Fitting a nanobody to a mixed aromatic and charged toxin surface

The site on this gammaproteobacterial toxin is a largely helical surface where aromatic and aliphatic side chains lie among charged ones, most of them acidic. A binder has to cover the greasy parts without stranding the charges beside them.

The toxin: MSEYRLSEAAEQDLRDMYEFGFREFGELQADQFYNKLFDRIELMIDSPMLGKAADEIYPGLRRFEFTPYVVFYQIKDYGIYVLRLLRQSQIVKARHFETSLESDS

The starting nanobody: QVQLVESGGGLVQAGGSLRLSCAASGIISHIKRMGWYRQAPGKERELVAGILSYFRYEYYADSVKGRFTISRDNAKNTVYLQMNSLKPEDTAVYYCAARKRRRNKRSYWGQGTQVTVSS

Co-folded model of the target and the binder:
Amino acid sequence: MSEYRLSEAAEQDLRDMYEFGFREFGELQADQFYNKLFDRIELMIDSPMLGKAADEIYPGLRRFEFTPYVVFYQIKDYGIYVLRLLRQSQIVKARHFETSLESDS
Amino acid sequence: QVQLVESGGGLVQAGGSLRLSCAASGIISHIKRMGWYRQAPGKERELVAGILSYFRYEYYADSVKGRFTISRDNAKNTVYLQMNSLKPEDTAVYYCAARKRRRNKRSYWGQGTQVTVSS
């Protein structure tokens, strides 16, 4: 079965996203955003080439937009490995991903 | 489809503790989150705590932060609510809820378990 896995940094990014949404807009809106985001991640598991290459940032990196965030991931044999969820306004550099890399494949 | 069964409610003195359990059964794939809500007589149902399924995140109503802890045992498909330092205002019927994927739009509720905190 195809699956996704999250780096520790991506998990923290997702917690920060949900906490912000919950605090600012309440449970209903945070939940709706969470549901839509993970519906999109499940689509990417099935069709990981739908995202864009981001090799200019880090070799093998891919991304997809989910406003106001960008999701950064790598294609793996099991599906996708999500490295980071960063705001679209952030300046993104290779160092954002170097500690998030999966040790094999 | 999804059946939720709460247990662990009861009568307890102020300052005491209770642990609620919510066992999920049936077609439980694609549950995006589970949580606890409560309703006191004459009041609207309110959030107590929630736990997300796609990544580990627990959240709490301000009134219970620091006193209540939500947790999950995925092997048993069971969510727990550890309630410490209970107060009379925590008296309510506690409901377990589960929400599946957006396309189903279905929320599933247990029948509720009574928690009564005496002063």
């Amino acid at each position: 079965m195809s699956e996704y896995r999250l780096s520790e940094a991506a998990e923290q990014d997702l917690r920060d996203m949900y906490e912000f949404g919950f605090r600012e807009f309440g449970e209903l809106q945070a939940d709706q955003f969470y549901n839509k985001l993970f519906d999109r991640i499940e689509l990417m598991i099935d069709s990981p080439m739908l995202g864009k290459a981001a090799d200019e940032i880090y070799p093998g990196l891919r991304r997809f937009e989910f406003t106001p965030y960008v999701v950064f991931y790598q294609i793996k044999d099991y599906g996708i490995y999500v490295l980071r969820l960063l705001r679209q306004s952030q300046i993104v550099k290779a160092r954002h991903f170097e500690t998030s890399l999966e040790s094999d494949s | 489809q999804v059946q939720l069964v709460e247990s662990g409610g009861g009568l307890v003195q102020a300052g005491g503790s209770l642990r609620l359990s919510c066992a999920a059964s049936g077609i439980i794939s694609h549950i995006k989150r589970m949580g606890w809500y409560r309703q006191a007589p004459g009041k609207e149902r309110e959030l107590v705590a929630g736990i997300l399924s796609y990544f580990r995140y627990e959240y709490y109503a301000d009134s219970v932060k620091g006193r209540f802890t939500i947790s999950r045992d995925n092997a048993k498909n069971t969510v727990y609510l550890q309630m410490n330092s209970l107060k009379p205002e925590d008296t309510a019927v506690y409901y377990c809820a589960a929400r599946k994927r957006r396309r189903n739009k279905r929320s599933y509720w247990g029948q509720g378990t009574q928690v009564t905190v005496s002063s």

Numbering runs sequentially along each chain, not by an antibody scheme. Every structure and binding outcome here is a prediction, with no measured affinity behind it. Each candidate is made from, and compared with, the parent sequence, meaning the best design so far.

First comes Y54M+F55I+Y59W, a large predicted regression. In the parent, these CDR2 aromatics span the site: Tyr54 reaches toxin Tyr4, Tyr34 and Phe38, Phe55 meets Leu14 and Arg15, and Tyr59 lies against Tyr18 and Phe22. The candidate has no reliably modelled binding mode, so no single mutation can be blamed.

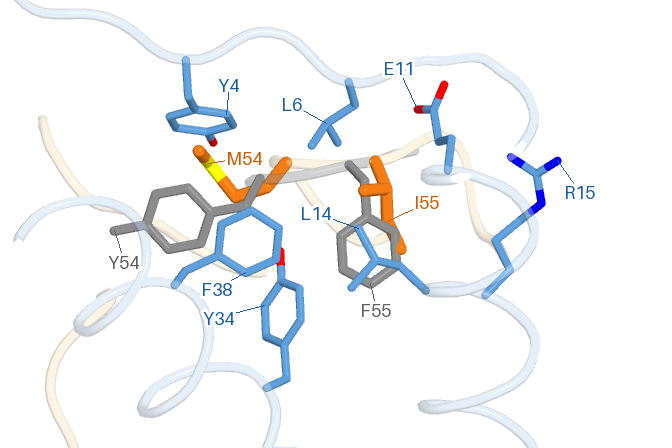
F55I and Y54M near toxin Tyr4, Leu14, Arg15, Tyr34 and Phe38, with old side chains gray, new ones orange and toxin residues blue. In every panel, a dashed line is a polar contact in that particular model; a bond that most other predictions lack is treated as absent in the text.

Should Y54H+R56T+R102K be adopted, the toxin is expected to be held far more weakly. The parent's Tyr54 hydrogen-bonds to toxin Glu42, Arg56 makes a backbone hydrogen bond with Arg15, and Arg102 in CDR3 only grazes the surface. Again no dependable complex emerges to separate the effects.

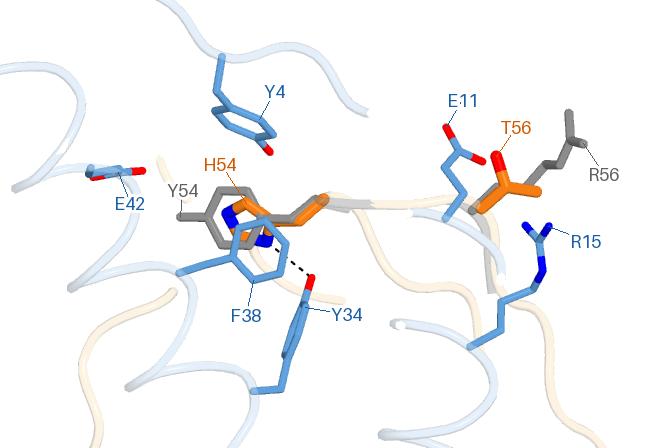
Y54H and R56T with toxin Tyr4, Arg15, Tyr34, Phe38 and Glu42.

Consider Y57H, which sharply worsens predicted binding. Tyr57 in CDR2 rests against toxin Arg15, Tyr18 and Glu19. The new contacts are uncertain, but a smaller, more polar imidazole probably covers that stretch of helix poorly.

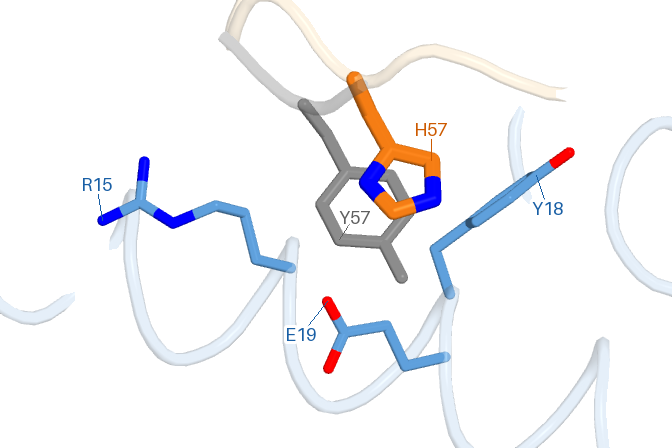
Y57H with toxin Arg15, Tyr18 and Glu19.

The computed effect of L52Y on binding is a reduction. Leu52 in CDR2 sits against toxin Tyr18 and Tyr34. A rigid phenol may be too bulky there, though the candidate cannot be placed well enough to show it.

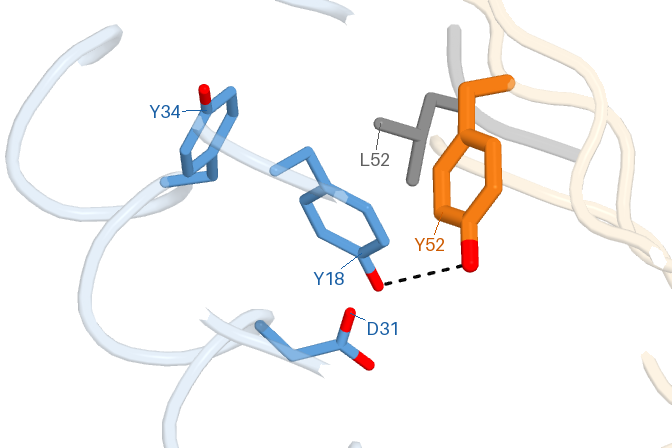
L52Y with toxin Tyr18, Asp31 and Tyr34.

Taken together, R33K+Y54L appears to favor modelled binding strongly. In CDR1, Lys33 keeps the arginine's salt bridges to toxin Glu27 and Asp31. Leu54 gives up the hydrogen bond to Glu42 but retains Tyr4, Tyr34 and Phe38 and adds Leu37 and Ile41. A better fit in this hydrophobic patch is plausible, but neither mutation is tested alone. This becomes the parent sequence.

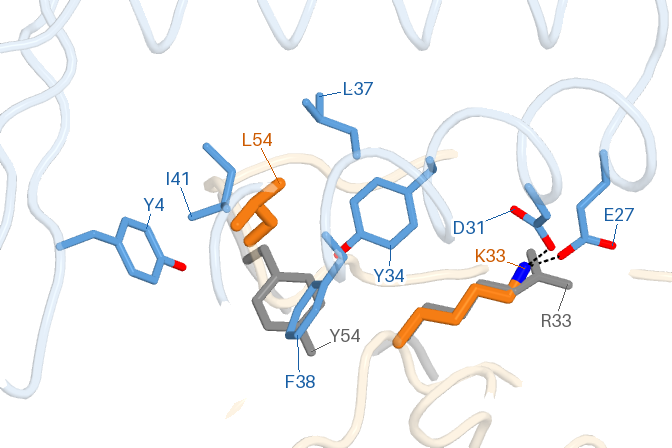
Y54L and R33K with toxin Tyr4, Glu27, Asp31, Tyr34, Leu37, Phe38 and Ile41.

Next comes K32W, a predicted improvement. Lys32 in CDR1 contacts toxin Asn35 and Phe38 and forms a salt bridge with Asp39, whereas the tryptophan lies across Asp31, Tyr34 and Asn35. The broad indole face seems to repay the lost charge pair, and the binder's Leu54 now reaches toxin Leu6. Trp32 is carried forward.

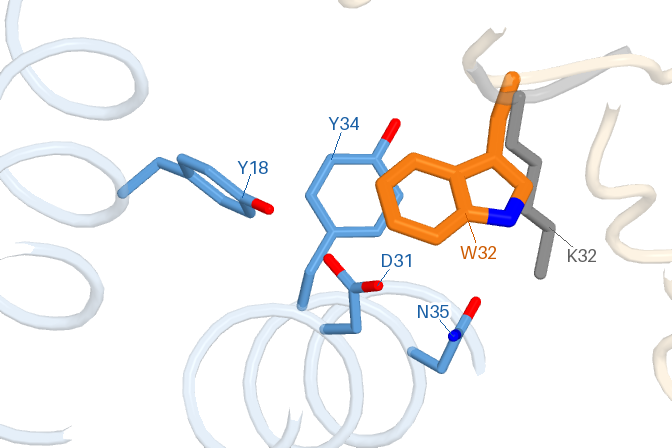
K32W with toxin Tyr18, Asp31, Tyr34 and Asn35, the old binder overlaid on the new pose.

Should S53I+F55V+Y57F be adopted, the toxin is expected to be held more tightly. Position 53 has no lasting toxin contact either way. Val55 keeps toxin Leu14 and Arg15 while letting go of Glu11 and Tyr34, and Phe57 touches the same residues as the tyrosine. These contacts do not explain the gain. All three mutations join the parent sequence.

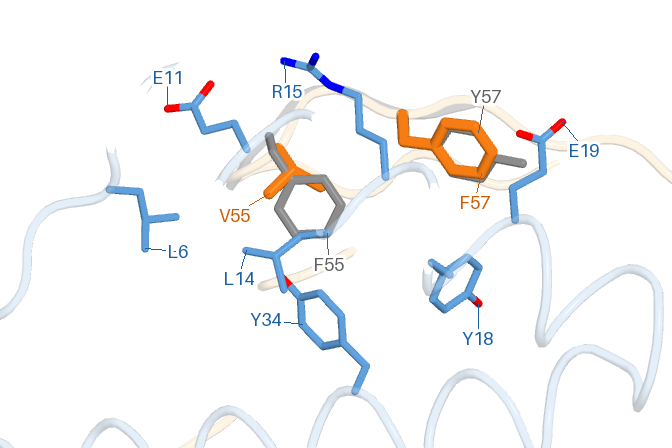
F55V and Y57F with toxin Glu11, Leu14, Arg15, Tyr18, Glu19 and Tyr34.

Consider L54I+Y59F, which leaves predicted binding about where it was. Ile54 keeps toxin Phe38 but loses Tyr4 and Leu6. Phe59 stays against Tyr18 and Phe22 but, lacking a hydroxyl, drops the hydrogen bonds to Tyr18 and Glu27. Those bonds look dispensable in this pairing, and the parent stands.

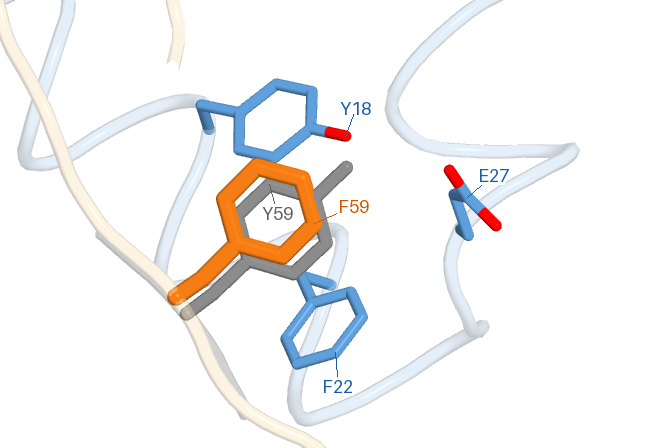
Y59F with toxin Tyr18, Phe22 and Glu27.

The computed effect of R102P is about neutral. Arg102 now forms a salt bridge with toxin Glu42, while proline only brushes Asp39 and Glu42. The bridge seems to add little, perhaps because the binder's Arg101 also pairs with Glu42. Arg102 stays.

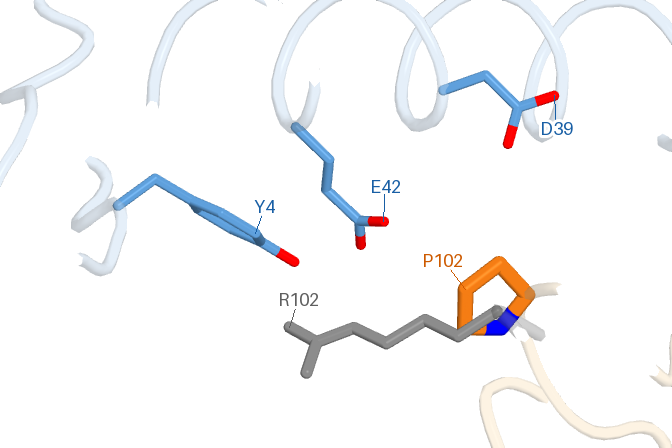
R102P with toxin Tyr4, Asp39 and Glu42.

As a pair, V55K+R102L appears roughly neutral for modelled binding. Lys55 leaves toxin Leu14, meets Glu11 and Arg15, and forms a salt bridge with Glu8, while Leu102 exchanges Glu42 for Tyr4. The nanobody shifts, and its Trp32 slides from Asp31 and Asn35 to Tyr18. Gains and losses may cancel, and neither mutation is kept.

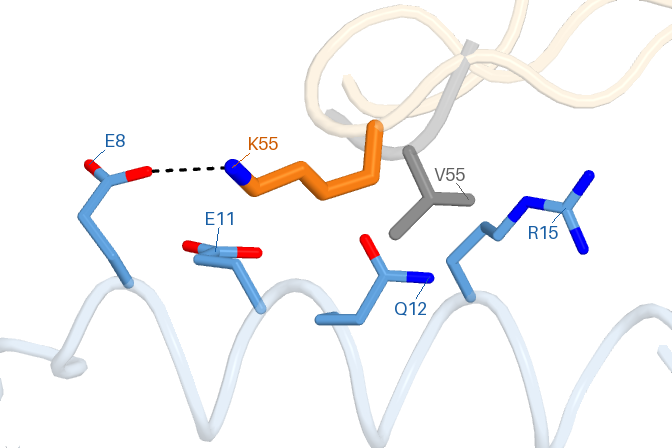
V55K with toxin Glu8, Glu11, Gln12 and Arg15, the old binder overlaid on the new pose.

Then comes Y59E, a predicted regression. The glutamate still touches toxin Tyr18 and Phe22 and hydrogen-bonds to Tyr18, but it puts a negative charge beside Glu27, formerly a hydrogen-bond partner. Since Phe59 was tolerated without that bond, repulsion or the missing ring is the likelier cause.

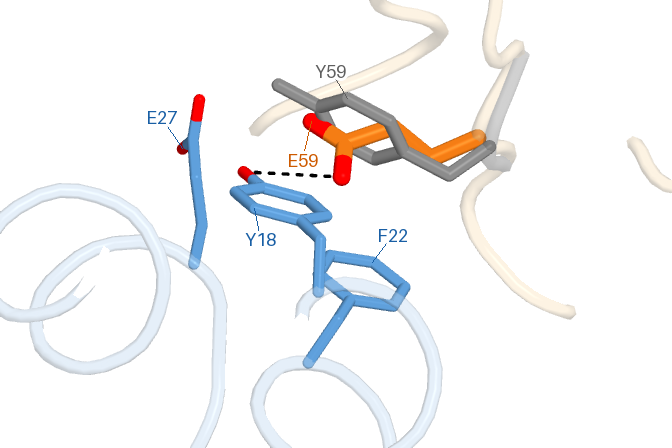
Y59E with toxin Tyr18, Phe22 and Glu27.

Should R56L+R101Y be adopted, the toxin is expected to be held more weakly. Leu56 avoids the like charge of toxin Arg15 but forfeits a salt bridge to Glu11. In CDR3, Tyr101 keeps Phe38 yet loses the arginine's hydrogen bonds to Asn35 and salt bridges to Asp39 and Glu42. Leaving these acids less well paired probably costs more than it relieves.

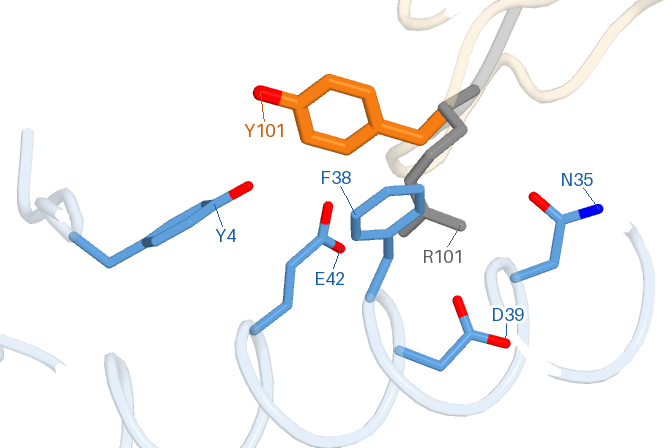
R101Y with toxin Tyr4, Asn35, Phe38, Asp39 and Glu42.

Consider L54I+R56L+R101Q, which also worsens predicted binding. Ile54 makes only glancing contact, and Leu56 has a backbone hydrogen bond to toxin Arg15 but no bridge to Glu11. Gln101 is polar but uncharged, and merely skims Asn35 and Phe38. This again suggests that the arginines matter, though 56 and 101 are never changed separately in this parent.

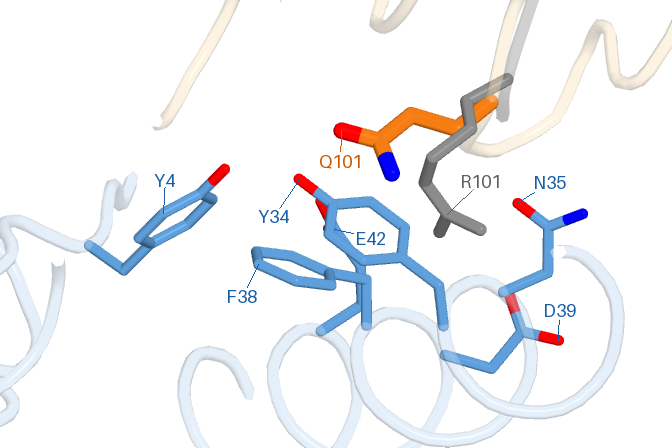
R101Q with toxin Tyr4, Tyr34, Asn35, Phe38, Asp39 and Glu42.

The computed effect of K105Y is about neutral. This CDR3 position trades a salt bridge with toxin Asp39 for a hydrogen bond to it and contact with Asn35. The exchange appears even, so Lys105 remains.

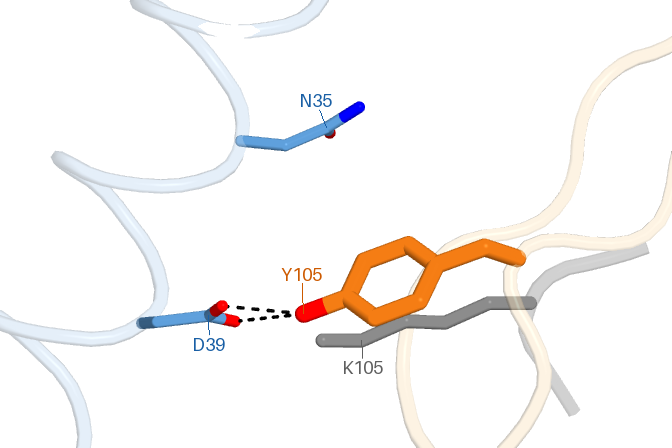
K105Y with toxin Asn35 and Asp39.

Taken on its own, R102F appears to leave modelled binding much the same. The bridge to toxin Glu42 goes and the ring finds no stable partner. As with proline, this suggests that position 102 contributes little, and the parent is unchanged.

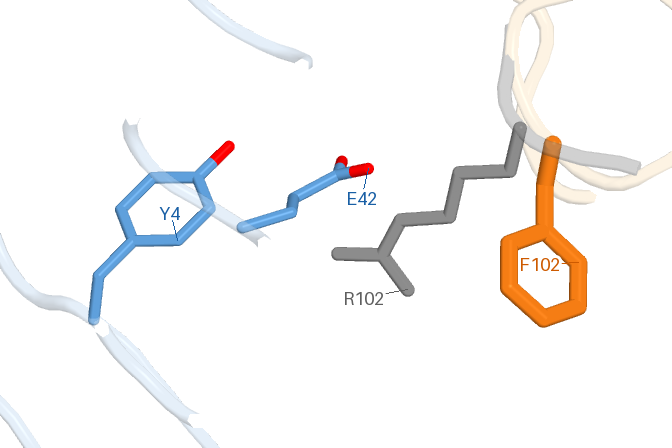
R102F with toxin Tyr4 and Glu42.

Next is W32Y+L52V, a predicted regression. Tyr32 keeps toxin Asp31, Tyr34 and Asn35 and adds a hydrogen bond to Asn35, while Val52 still meets Tyr18 and Tyr34. Both side chains are smaller and may fill the space less well, and the binder's Tyr59 loses its hydrogen bond to Tyr18. Which mutation is responsible is unresolved.

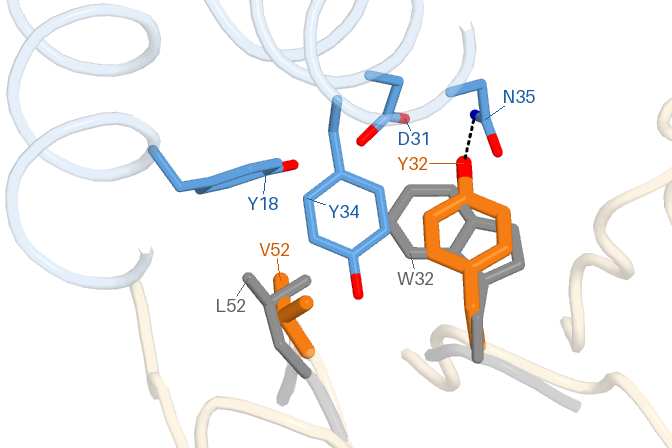
W32Y and L52V with toxin Tyr18, Asp31, Tyr34 and Asn35.

Should F57Y be adopted, the toxin is expected to be held about equally tightly. Either ring lies against toxin Arg15, Tyr18 and Glu19, so the hydroxyl seems unimportant. That hints that the earlier gain from S53I+F55V+Y57F came from position 53, 55 or both. Phe57 stays.

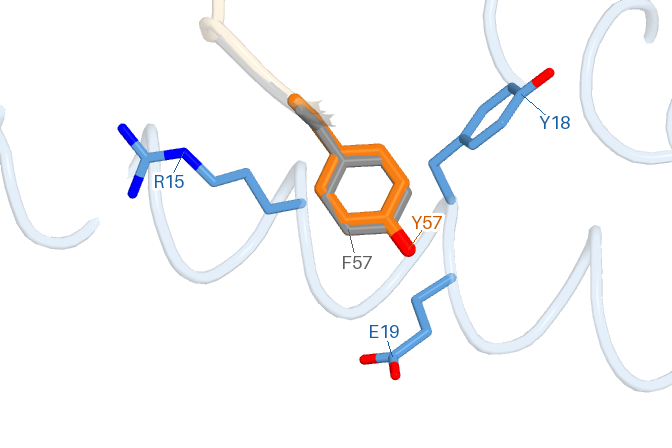
F57Y with toxin Arg15, Tyr18 and Glu19.

The best design carries K32W+R33K+S53I+Y54L+F55V+Y57F. Its interface is modelled with confidence, and its predicted binding is far better than that of the starting nanobody.

Its sequence: QVQLVESGGGLVQAGGSLRLSCAASGIISHIWKMGWYRQAPGKERELVAGILILVRFEYYADSVKGRFTISRDNAKNTVYLQMNSLKPEDTAVYYCAARKRRRNKRSYWGQGTQVTVSS

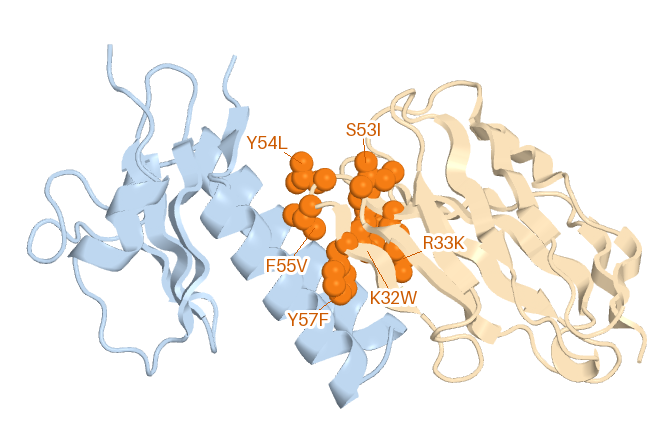
The whole final complex, with the toxin pale blue, the nanobody pale orange and side chains that differ from the start as orange spheres.

For this toxin, the predictions favor a hydrophobic CDR2 and a large aromatic in CDR1. On the binder, that means Trp32 over toxin Tyr34 and Asn35, Leu52 against Tyr18 and Tyr34, and Leu54 against Tyr4, Leu6 and Phe38. A valine suffices at 55, beside Leu14 and Arg15. Tyrosine or phenylalanine suits position 57, along Arg15, Tyr18 and Glu19, and apparently also 59, against Tyr18 and Phe22.

They also favor positive charge facing the toxin's acids: Lys33 at Glu27 and Asp31, Arg56 at Glu11, and Arg101 at Asp39 and Glu42. Position 102 is permissive, and 105 accepts tyrosine as well as lysine. The changes they disfavor are histidine at 57, tyrosine at 52, glutamate at 59, shrinking 32 and 52 together, and removing the charges at 56 and 101 together.